# Reviewing a nanobody interface on CutA

The binder covers a patch where a helix and the loop after it meet neighbouring strands of CutA, a divalent-cation tolerance protein from Desulfomicrobiaceae.

Target sequence: MAAHVILYVTVPDEATAKTVGRALLENREAACVNILPGMRSMYWWEDAIEEAQEVVLVVKTCRHVVEAARQRIVAMHPYAVPCVIGWDMHYGHPPFLEWLEDQCAAAHQG

Starting nanobody (VHH): QVQLVESGGGLVQAGGSLRLSCTASGRTSSIHKMAWFRQAPGKEREFLATVWWSDGSTYYMDSVKGRFTISRDKGKNTVYLQMDSLKPEDTAVYYCTAVEDRPHTDPYWGQGTQVTVSS

Here is the predicted structure of the unmutated complex.
Amino acid sequence: MAAHVILYVTVPDEATAKTVGRALLENREAACVNILPGMRSMYWWEDAIEEAQEVVLVVKTCRHVVEAARQRIVAMHPYAVPCVIGWDMHYGHPPFLEWLEDQCAAAHQG
Amino acid sequence: QVQLVESGGGLVQAGGSLRLSCTASGRTSSIHKMAWFRQAPGKEREFLATVWWSDGSTYYMDSVKGRFTISRDKGKNTVYLQMDSLKPEDTAVYYCTAVEDRPHTDPYWGQGTQVTVSS
């Protein structure tokens, strides 16, 4: 299992993405986040395919905090069953990965 | 639809306590979870706590953990926020939200209730 993880999170709007992203950063559950507006979702709901405009929140984090990050995202998320999925970073620029670890290792015990 | 009405706000001295209530009406059978946010003048909206409707489990932001308690009464379709050890920094408009058990929908928001903590 890789030490570095990307989470792909969909949210309804930029305000939600900012609120969640800031909370993850402040709690050292992410090193950085990317907020990508302009995403359009299509999905089945009951007997129809529905469509929505949404935002992607990309979370760059570490294995040791990713479960805490997932729990915070779900708790703050305005959907009942939010999309919070992830994959391992198999490769990255070594200084960036080191920086990423440093951001997630700076524990602020509260 | 679901309508949310907050109550219980007011003026309180630092160190005091307040209990906010938020009652849901309308099609409340679909509520999955409810939450409290606040917004102070000139600041961005801040998430505080969530309660999951079915089992009553909770989640708190560190800024309020230990001082604030979220709870719900399913029979009254009401979520509460008990606020203890209030500080001037807690001065804000407090909003409740409700999330439906449905994908990709915006939450319902209440109108907000003002809490003012004086020194």

Every structure and every effect on binding below comes from computation, not experiment. Residues are numbered sequentially along each chain, without an antibody numbering scheme. All edits are to the binder, and each design is made from and compared with the current lead, initially the starting nanobody.

## Design 1: Y59Q and V99R

Tyr59, in CDR2, lies against the target's helix at Gln71, Arg72 and Ala75 and hydrogen-bonds to Arg72. Val99, in CDR3, rests on the target's Pro78, Tyr79 and Ala80 loop.

Replacing them with glutamine and arginine is expected to weaken binding greatly. No reliable complex emerges. Losing a broad ring and forcing a long charged chain against the loop could each be responsible.

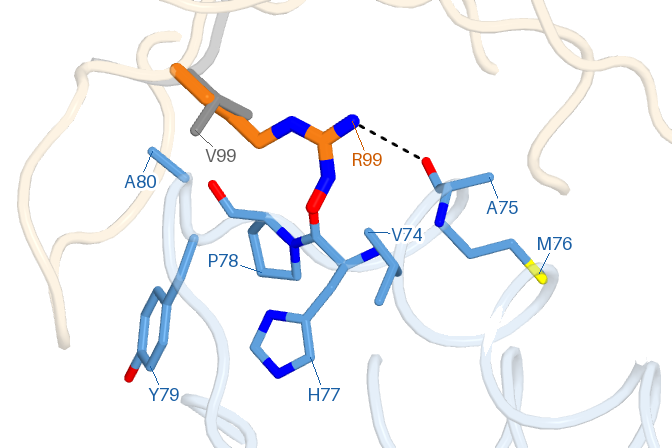
V99R beside target residues Val74 to Ala80, with the old side chain gray, the new one orange and the target's residues blue. In every panel, a dashed line is a polar contact in that particular model; the description keeps to bonds found in a majority of the models.

## Design 2: V99E and D101I

Val99 gives up its nonpolar contact with the target's loop for an acid, while Asp101, which only grazes the target's Ala80, becomes isoleucine.

In the prediction, this pair seems to hurt binding badly. The binder's placement is too uncertain to read contacts from, but burying a carboxylate where valine sat would plausibly be costly.

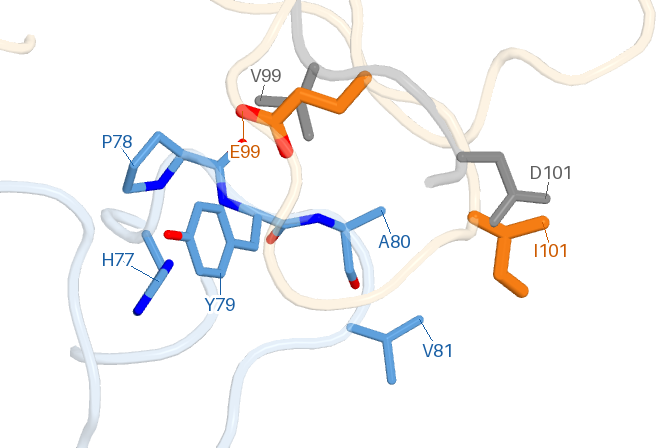
V99E and D101I with target residues His77 to Val81.

## Design 3: W52Y and Y59S

Both edits shrink CDR2 aromatics. Trp52 touches the target's Ala75, and Tyr59 spans Gln71, Arg72 and Ala75.

With both present, the binder's hold is predicted to loosen sharply, and no dependable pose is found. The smaller side chains may leave the helix poorly covered, though their effects cannot be separated.

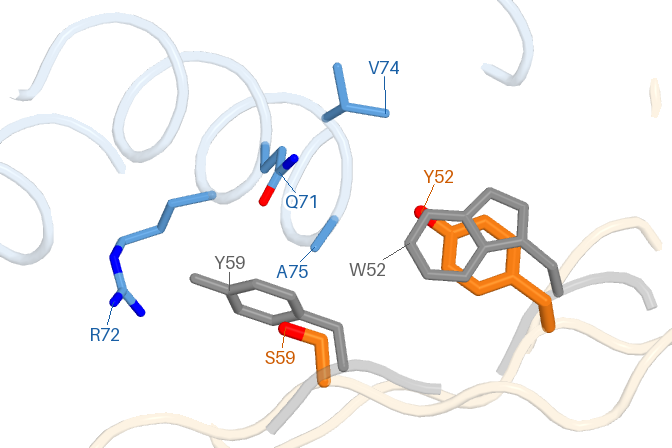
Y59S and W52Y with target residues Gln71, Arg72, Val74 and Ala75.

## Design 4: E100H and H104K

In CDR3, Glu100 just brushes the target's Ala80. His104 sits against the target's Tyr43 and Tyr79 and hydrogen-bonds to Glu54.

The pair is expected to improve binding, and this design becomes the current lead. Lys104 keeps both tyrosine contacts, lies along Glu54 and forms a salt bridge with it. Lysine suits such a site, with a hydrocarbon stem for the rings and a charged tip for the acid. His100 remains peripheral, but removing an acid near this acidic patch could also contribute.

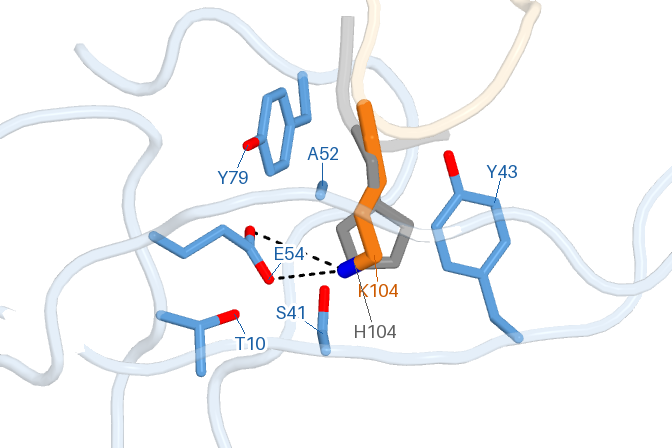
H104K among target residues Thr10, Ser41, Tyr43, Ala52, Glu54 and Tyr79.

## Design 5: H32F and P107F

His32, in CDR1, touches the target's Ala80 and hydrogen-bonds to its backbone. Pro107, in CDR3, meets the target's Pro78.

Phenylalanine at both positions seems, by computation, to help binding, and both edits join the current lead. Phe32 keeps the Ala80 contact without the hydrogen bond, Phe107 stays on Pro78, and Lys104 gains a hydrogen bond to the target's Ser41. Aromatic faces often stack well on proline, which may favor Phe107, but neither edit is tested alone.

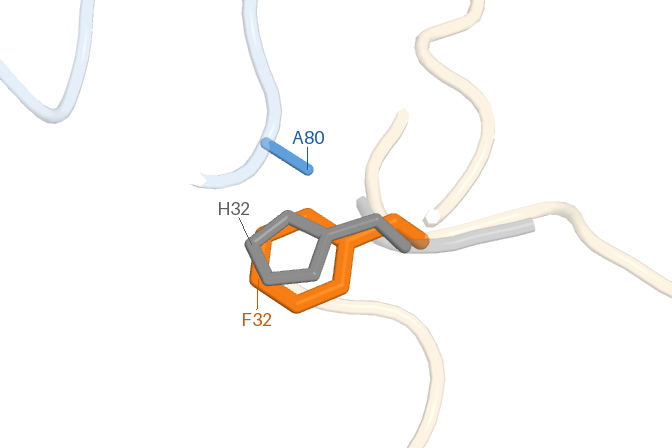
H32F next to the target's Ala80.

## Design 6: Y59K and V99F

Lysine replaces Tyr59 on the target's helix, and phenylalanine replaces Val99 against the Pro78 to Ala80 loop.

Given these edits, the modelled hold slackens drastically, leaving no trustworthy pose. Lys59 would bring a positive charge near the target's Arg72, and Phe99 may be too bulky despite being nonpolar. The current lead stays.

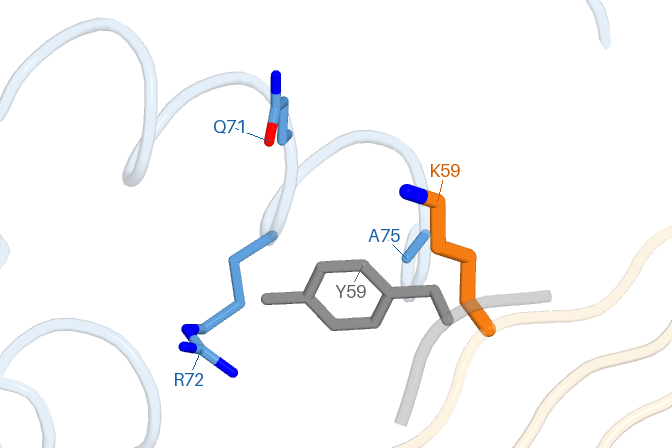
Y59K with target residues Gln71, Arg72 and Ala75.

## Design 7: D106N

Asp106, in CDR3, has no consistent contact with the target. Asparagine keeps its shape and removes its charge.

D106N is expected to improve binding and is carried forward. Asn106 touches the target's Pro12 and hydrogen-bonds to Asp13, probably because an amide can donate to a carboxylate that would repel aspartate.

Nearby contacts shift too: Pro103 reaches the target's Tyr43, Lys104 reaches Ala52 while losing its bond to Ser41, and Phe107 reaches His77. One small edit appears to reseat much of CDR3.

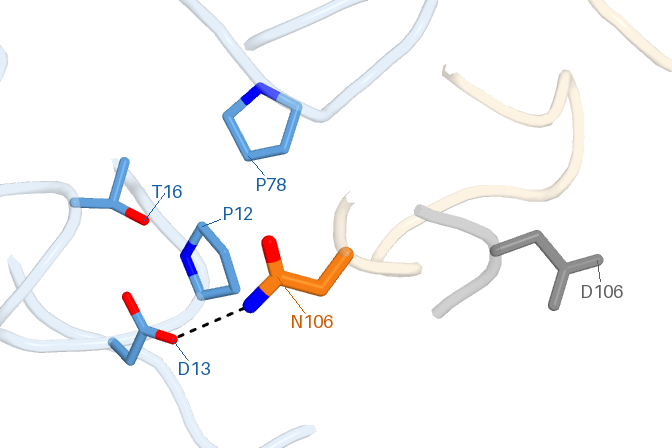
D106N with target residues Pro12, Asp13, Thr16 and Pro78, the old binder overlaid on the new pose.

## Design 8: F32H and K104H

These edits restore the starting histidines. Phe32 rests on the target's Ala80, while Lys104 contacts Tyr43, Ala52 and Tyr79 and is salt-bridged to Glu54.

The double reversion seems not to matter for predicted binding, and the current lead is kept. His32 regains its backbone hydrogen bond, His104 keeps the same neighbours and hydrogen-bonds to Glu54, and Trp52 adds contact with the target's Val74.

Either histidine serves about as well at both sites or the edits offset each other. The earlier gains therefore cannot be assigned to Phe32 and Lys104 with confidence.

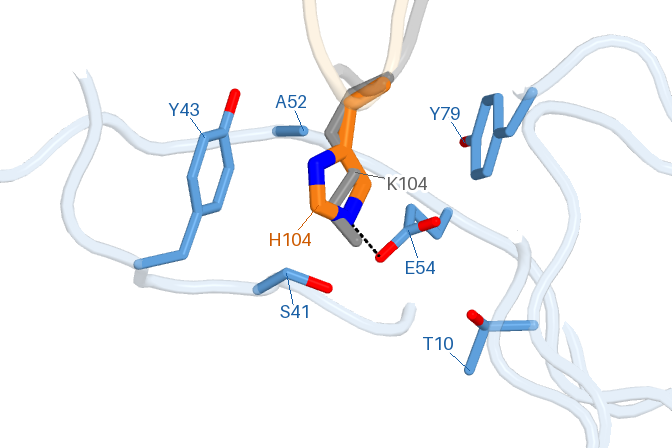
K104H among target residues Thr10, Ser41, Tyr43, Ala52, Glu54 and Tyr79.

## Design 9: T50E and K104Y

The binder's Thr50, in CDR2, sits against the target's Ala75. Lys104 lies by the target's tyrosines and pairs with Glu54.

With glutamate and tyrosine in their places, the hold is predicted to loosen severely. The complex cannot be modelled with confidence. A larger, charged residue may fit badly against Ala75, while Tyr104 gives up the salt bridge and may crowd its site.

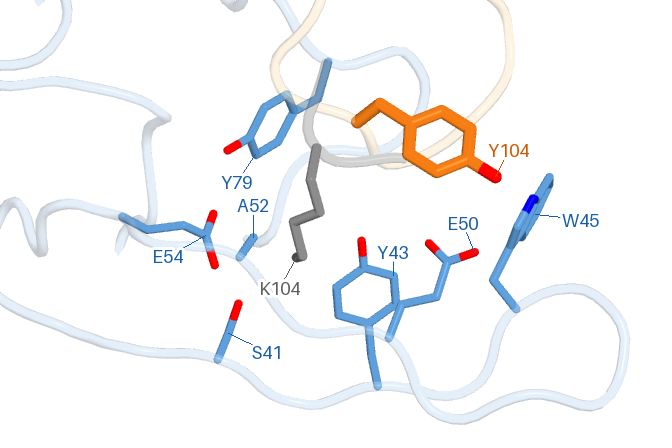
K104Y, overlaid on the earlier design's pose, with target residues Ser41, Tyr43, Trp45, Glu50, Ala52, Glu54 and Tyr79.

## Design 10: N106M and F107A

Asn106 touches the target's Pro12 and bonds to Asp13, and Phe107 covers His77 and Pro78.

These edits are expected to weaken binding, so they are dropped. Met106 still meets Pro12 but cannot make the hydrogen bond, and Ala107 keeps Pro78 but falls short of His77. Both losses plausibly contribute.

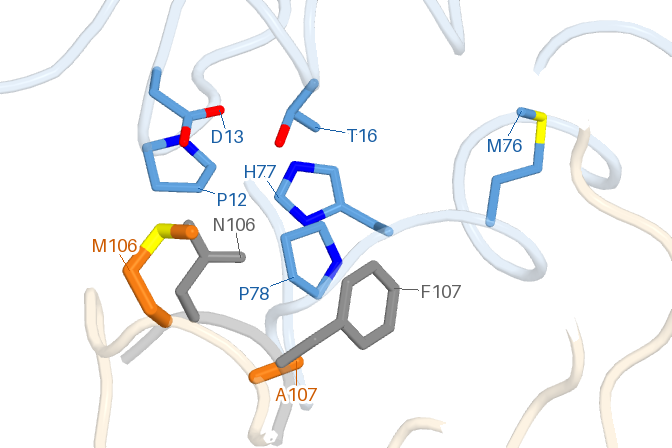
N106M and F107A with target residues Pro12, Asp13, Thr16, Met76, His77 and Pro78.

## Design 11: Y59D and D101W

Tyr59 lies across the target's Gln71, Arg72 and Ala75, whereas Asp101 only skims Trp45 and Ala80.

This combination seems to do great harm to computed binding. The binder's Asp59 and Asp62 both form salt bridges with Arg72, Tyr60 bonds to it through its backbone, and Met61 reaches the target's Ala23. Trp101 hardly engages.

However, Asp59 loses Gln71, Asn106 leaves Pro12 and Asp13, and Arg102 loses a salt bridge with the target's Glu50. The binder may be shifting toward the helix at CDR3's expense, so added salt bridges need not mean a better interface.

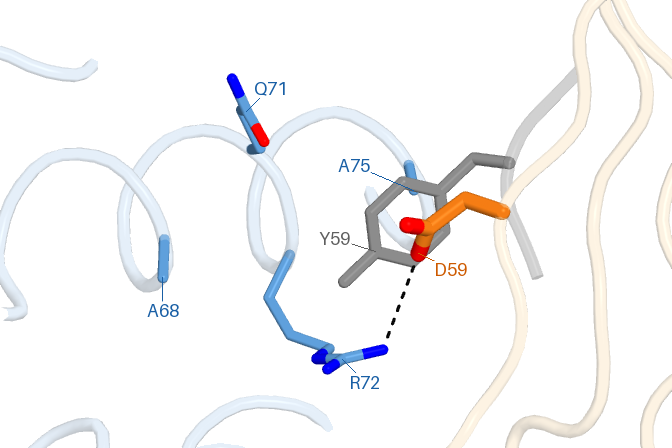
Y59D with target residues Ala68, Gln71, Arg72 and Ala75.

## Design 12: F32E

Glutamate replaces Phe32, whose ring lies on the target's Ala80.

With F32E alone, the binder's hold is predicted to loosen greatly. Glu32 still touches Ala80, but Lys104 no longer lies against the target's Ala52 and Glu54, and Asn106 slips off Pro12. Since histidine and phenylalanine both appear in favorable designs, the site probably prefers a largely uncharged ring to an acid beside a methyl group and backbone carbonyl.

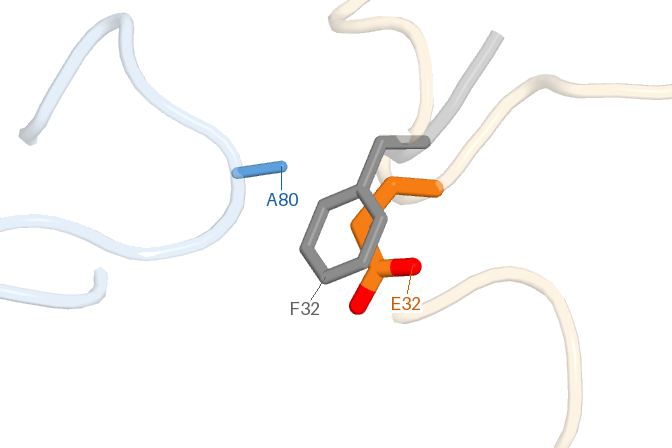
F32E next to the target's Ala80.

## Design 13: K33Q and V99W

Lys33, in CDR1, hydrogen-bonds to the backbone of the target's Val74 and His77. Val99 sits on the adjoining loop.

Glutamine and tryptophan here are expected to weaken binding sharply, and no credible pose results. Lysine's charge probably suits the carbonyls exposed at the helix end better than a shorter, neutral amide does. Tryptophan may also overfill valine's space.

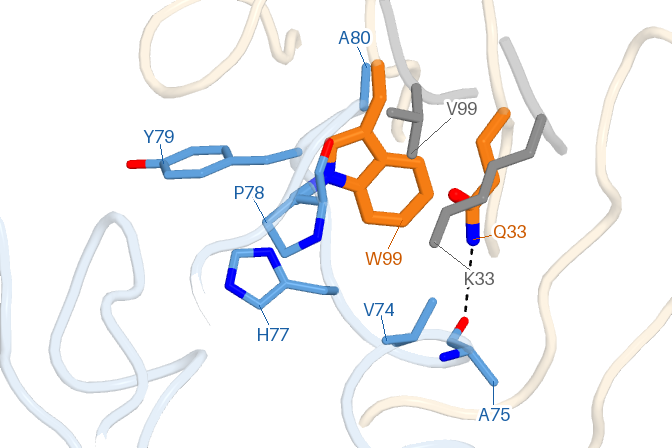
V99W and K33Q with target residues Val74, Ala75 and His77 to Ala80.

## Design 14: K104S and N106D

Lys104 pairs with the target's Glu54 amid Tyr43, Ala52 and Tyr79, while Asn106 engages Pro12 and Asp13.

According to the prediction, serine and aspartate seem to hurt binding, and neither is kept. CDR3 rearranges: Ser104 makes a backbone-to-backbone hydrogen bond with the target's Ala80, Thr105 meets Tyr79, and Asp106 merely brushes Pro78. The Arg102 salt bridge goes, as do Pro103's contact with Tyr43 and Phe107's with His77. A shortened side chain and a restored negative charge likely leave CDR3 poorly matched to the target's acids.

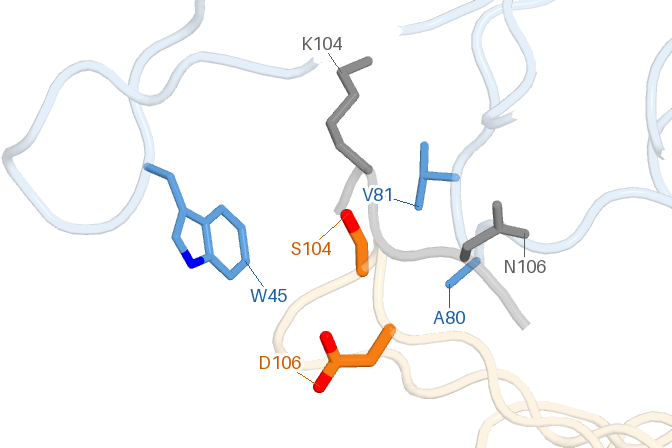
K104S and N106D with target residues Trp45, Ala80 and Val81, the old binder overlaid on the new pose.

## Design 15: D101I

Asp101, only lightly in contact with the target's Trp45 and Ala80, becomes isoleucine.

With this edit, the hold is predicted to stay about the same, and the current lead stands. Ile101 is just as peripheral, which probably explains the tolerance. This points to V99E as the damaging edit in design 2, although the backgrounds differ.

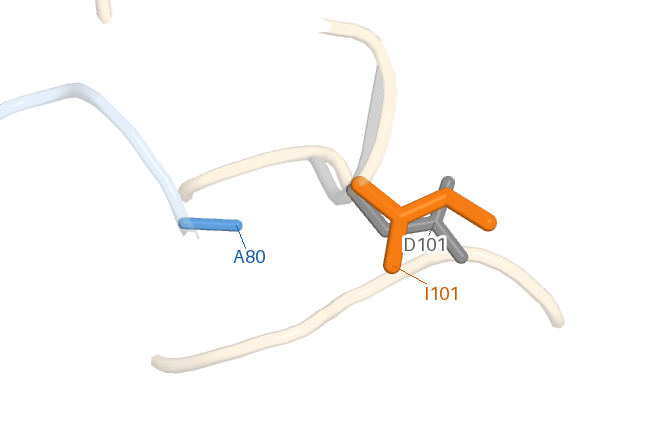
D101I near the target's Ala80.

## Design 16: V99I and F107R

Val99 contacts the target's Pro78, Tyr79 and Ala80, and Phe107 covers His77 and Pro78.

The pair is expected to weaken binding greatly. Ile99 loses Ala80, and Arg107 keeps Pro78 but trades His77 for a hydrogen bond to the backbone of the target's Met76. Lys104 loses Ala52, and Asn106 loses Pro12 and Asp13. Either the extra carbon at 99 or the missing ring at 107 could be unseating CDR3.

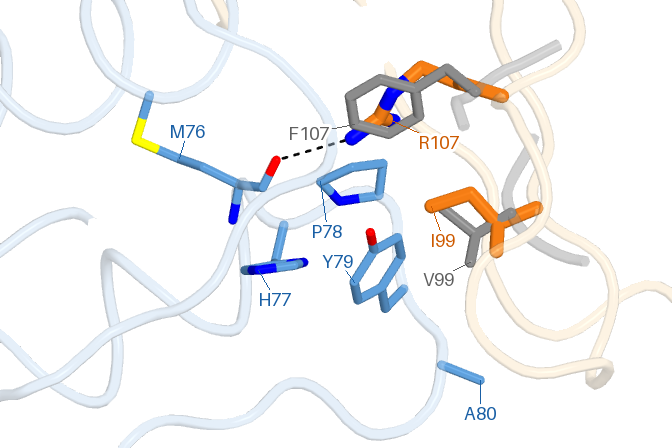
V99I and F107R with target residues Met76 to Ala80.

## The best design

Design 7 is the best overall, carrying H32F, E100H, H104K, D106N and P107F. It is predicted to bind far better than the starting nanobody, with a confidently modelled interface.

Final sequence: QVQLVESGGGLVQAGGSLRLSCTASGRTSSIFKMAWFRQAPGKEREFLATVWWSDGSTYYMDSVKGRFTISRDKGKNTVYLQMDSLKPEDTAVYYCTAVHDRPKTNFYWGQGTQVTVSS

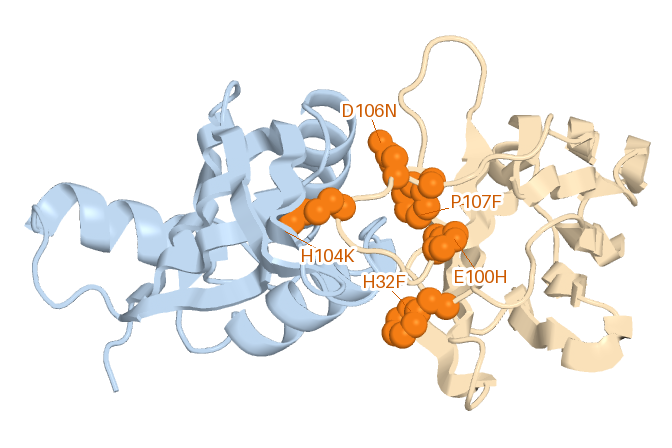
The whole final complex, with the target pale blue, the binder pale orange and side chains that differ from the start as orange spheres.

## What this target wants

On the target's helix, the predictions favor keeping the binder's Phe47, Thr50 and Trp52 around Ala75, Tyr59 across Gln71 and Arg72, and Lys33 at the backbone of Val74 and His77. Phe47 is never varied, and the others change only in paired edits.

On the target's Pro78 to Ala80 loop, they favor compact valine at binder position 99, phenylalanine or histidine at 32, and phenylalanine at 107.

Toward the target's acids, they favor hydrogen-bond donors: lysine or histidine at 104 for Glu54, asparagine at 106 for Asp13, and the untested Arg102 for Glu50. Position 101 tolerates isoleucine, and His100 accompanies a gain with little direct contact.

The predictions argue against acids at binder positions 32 and 106, and against new polar contacts that come at the cost of CDR3's fit. Every design replacing Tyr59 or Val99 fares far worse, always alongside a second edit, so both are best left in place.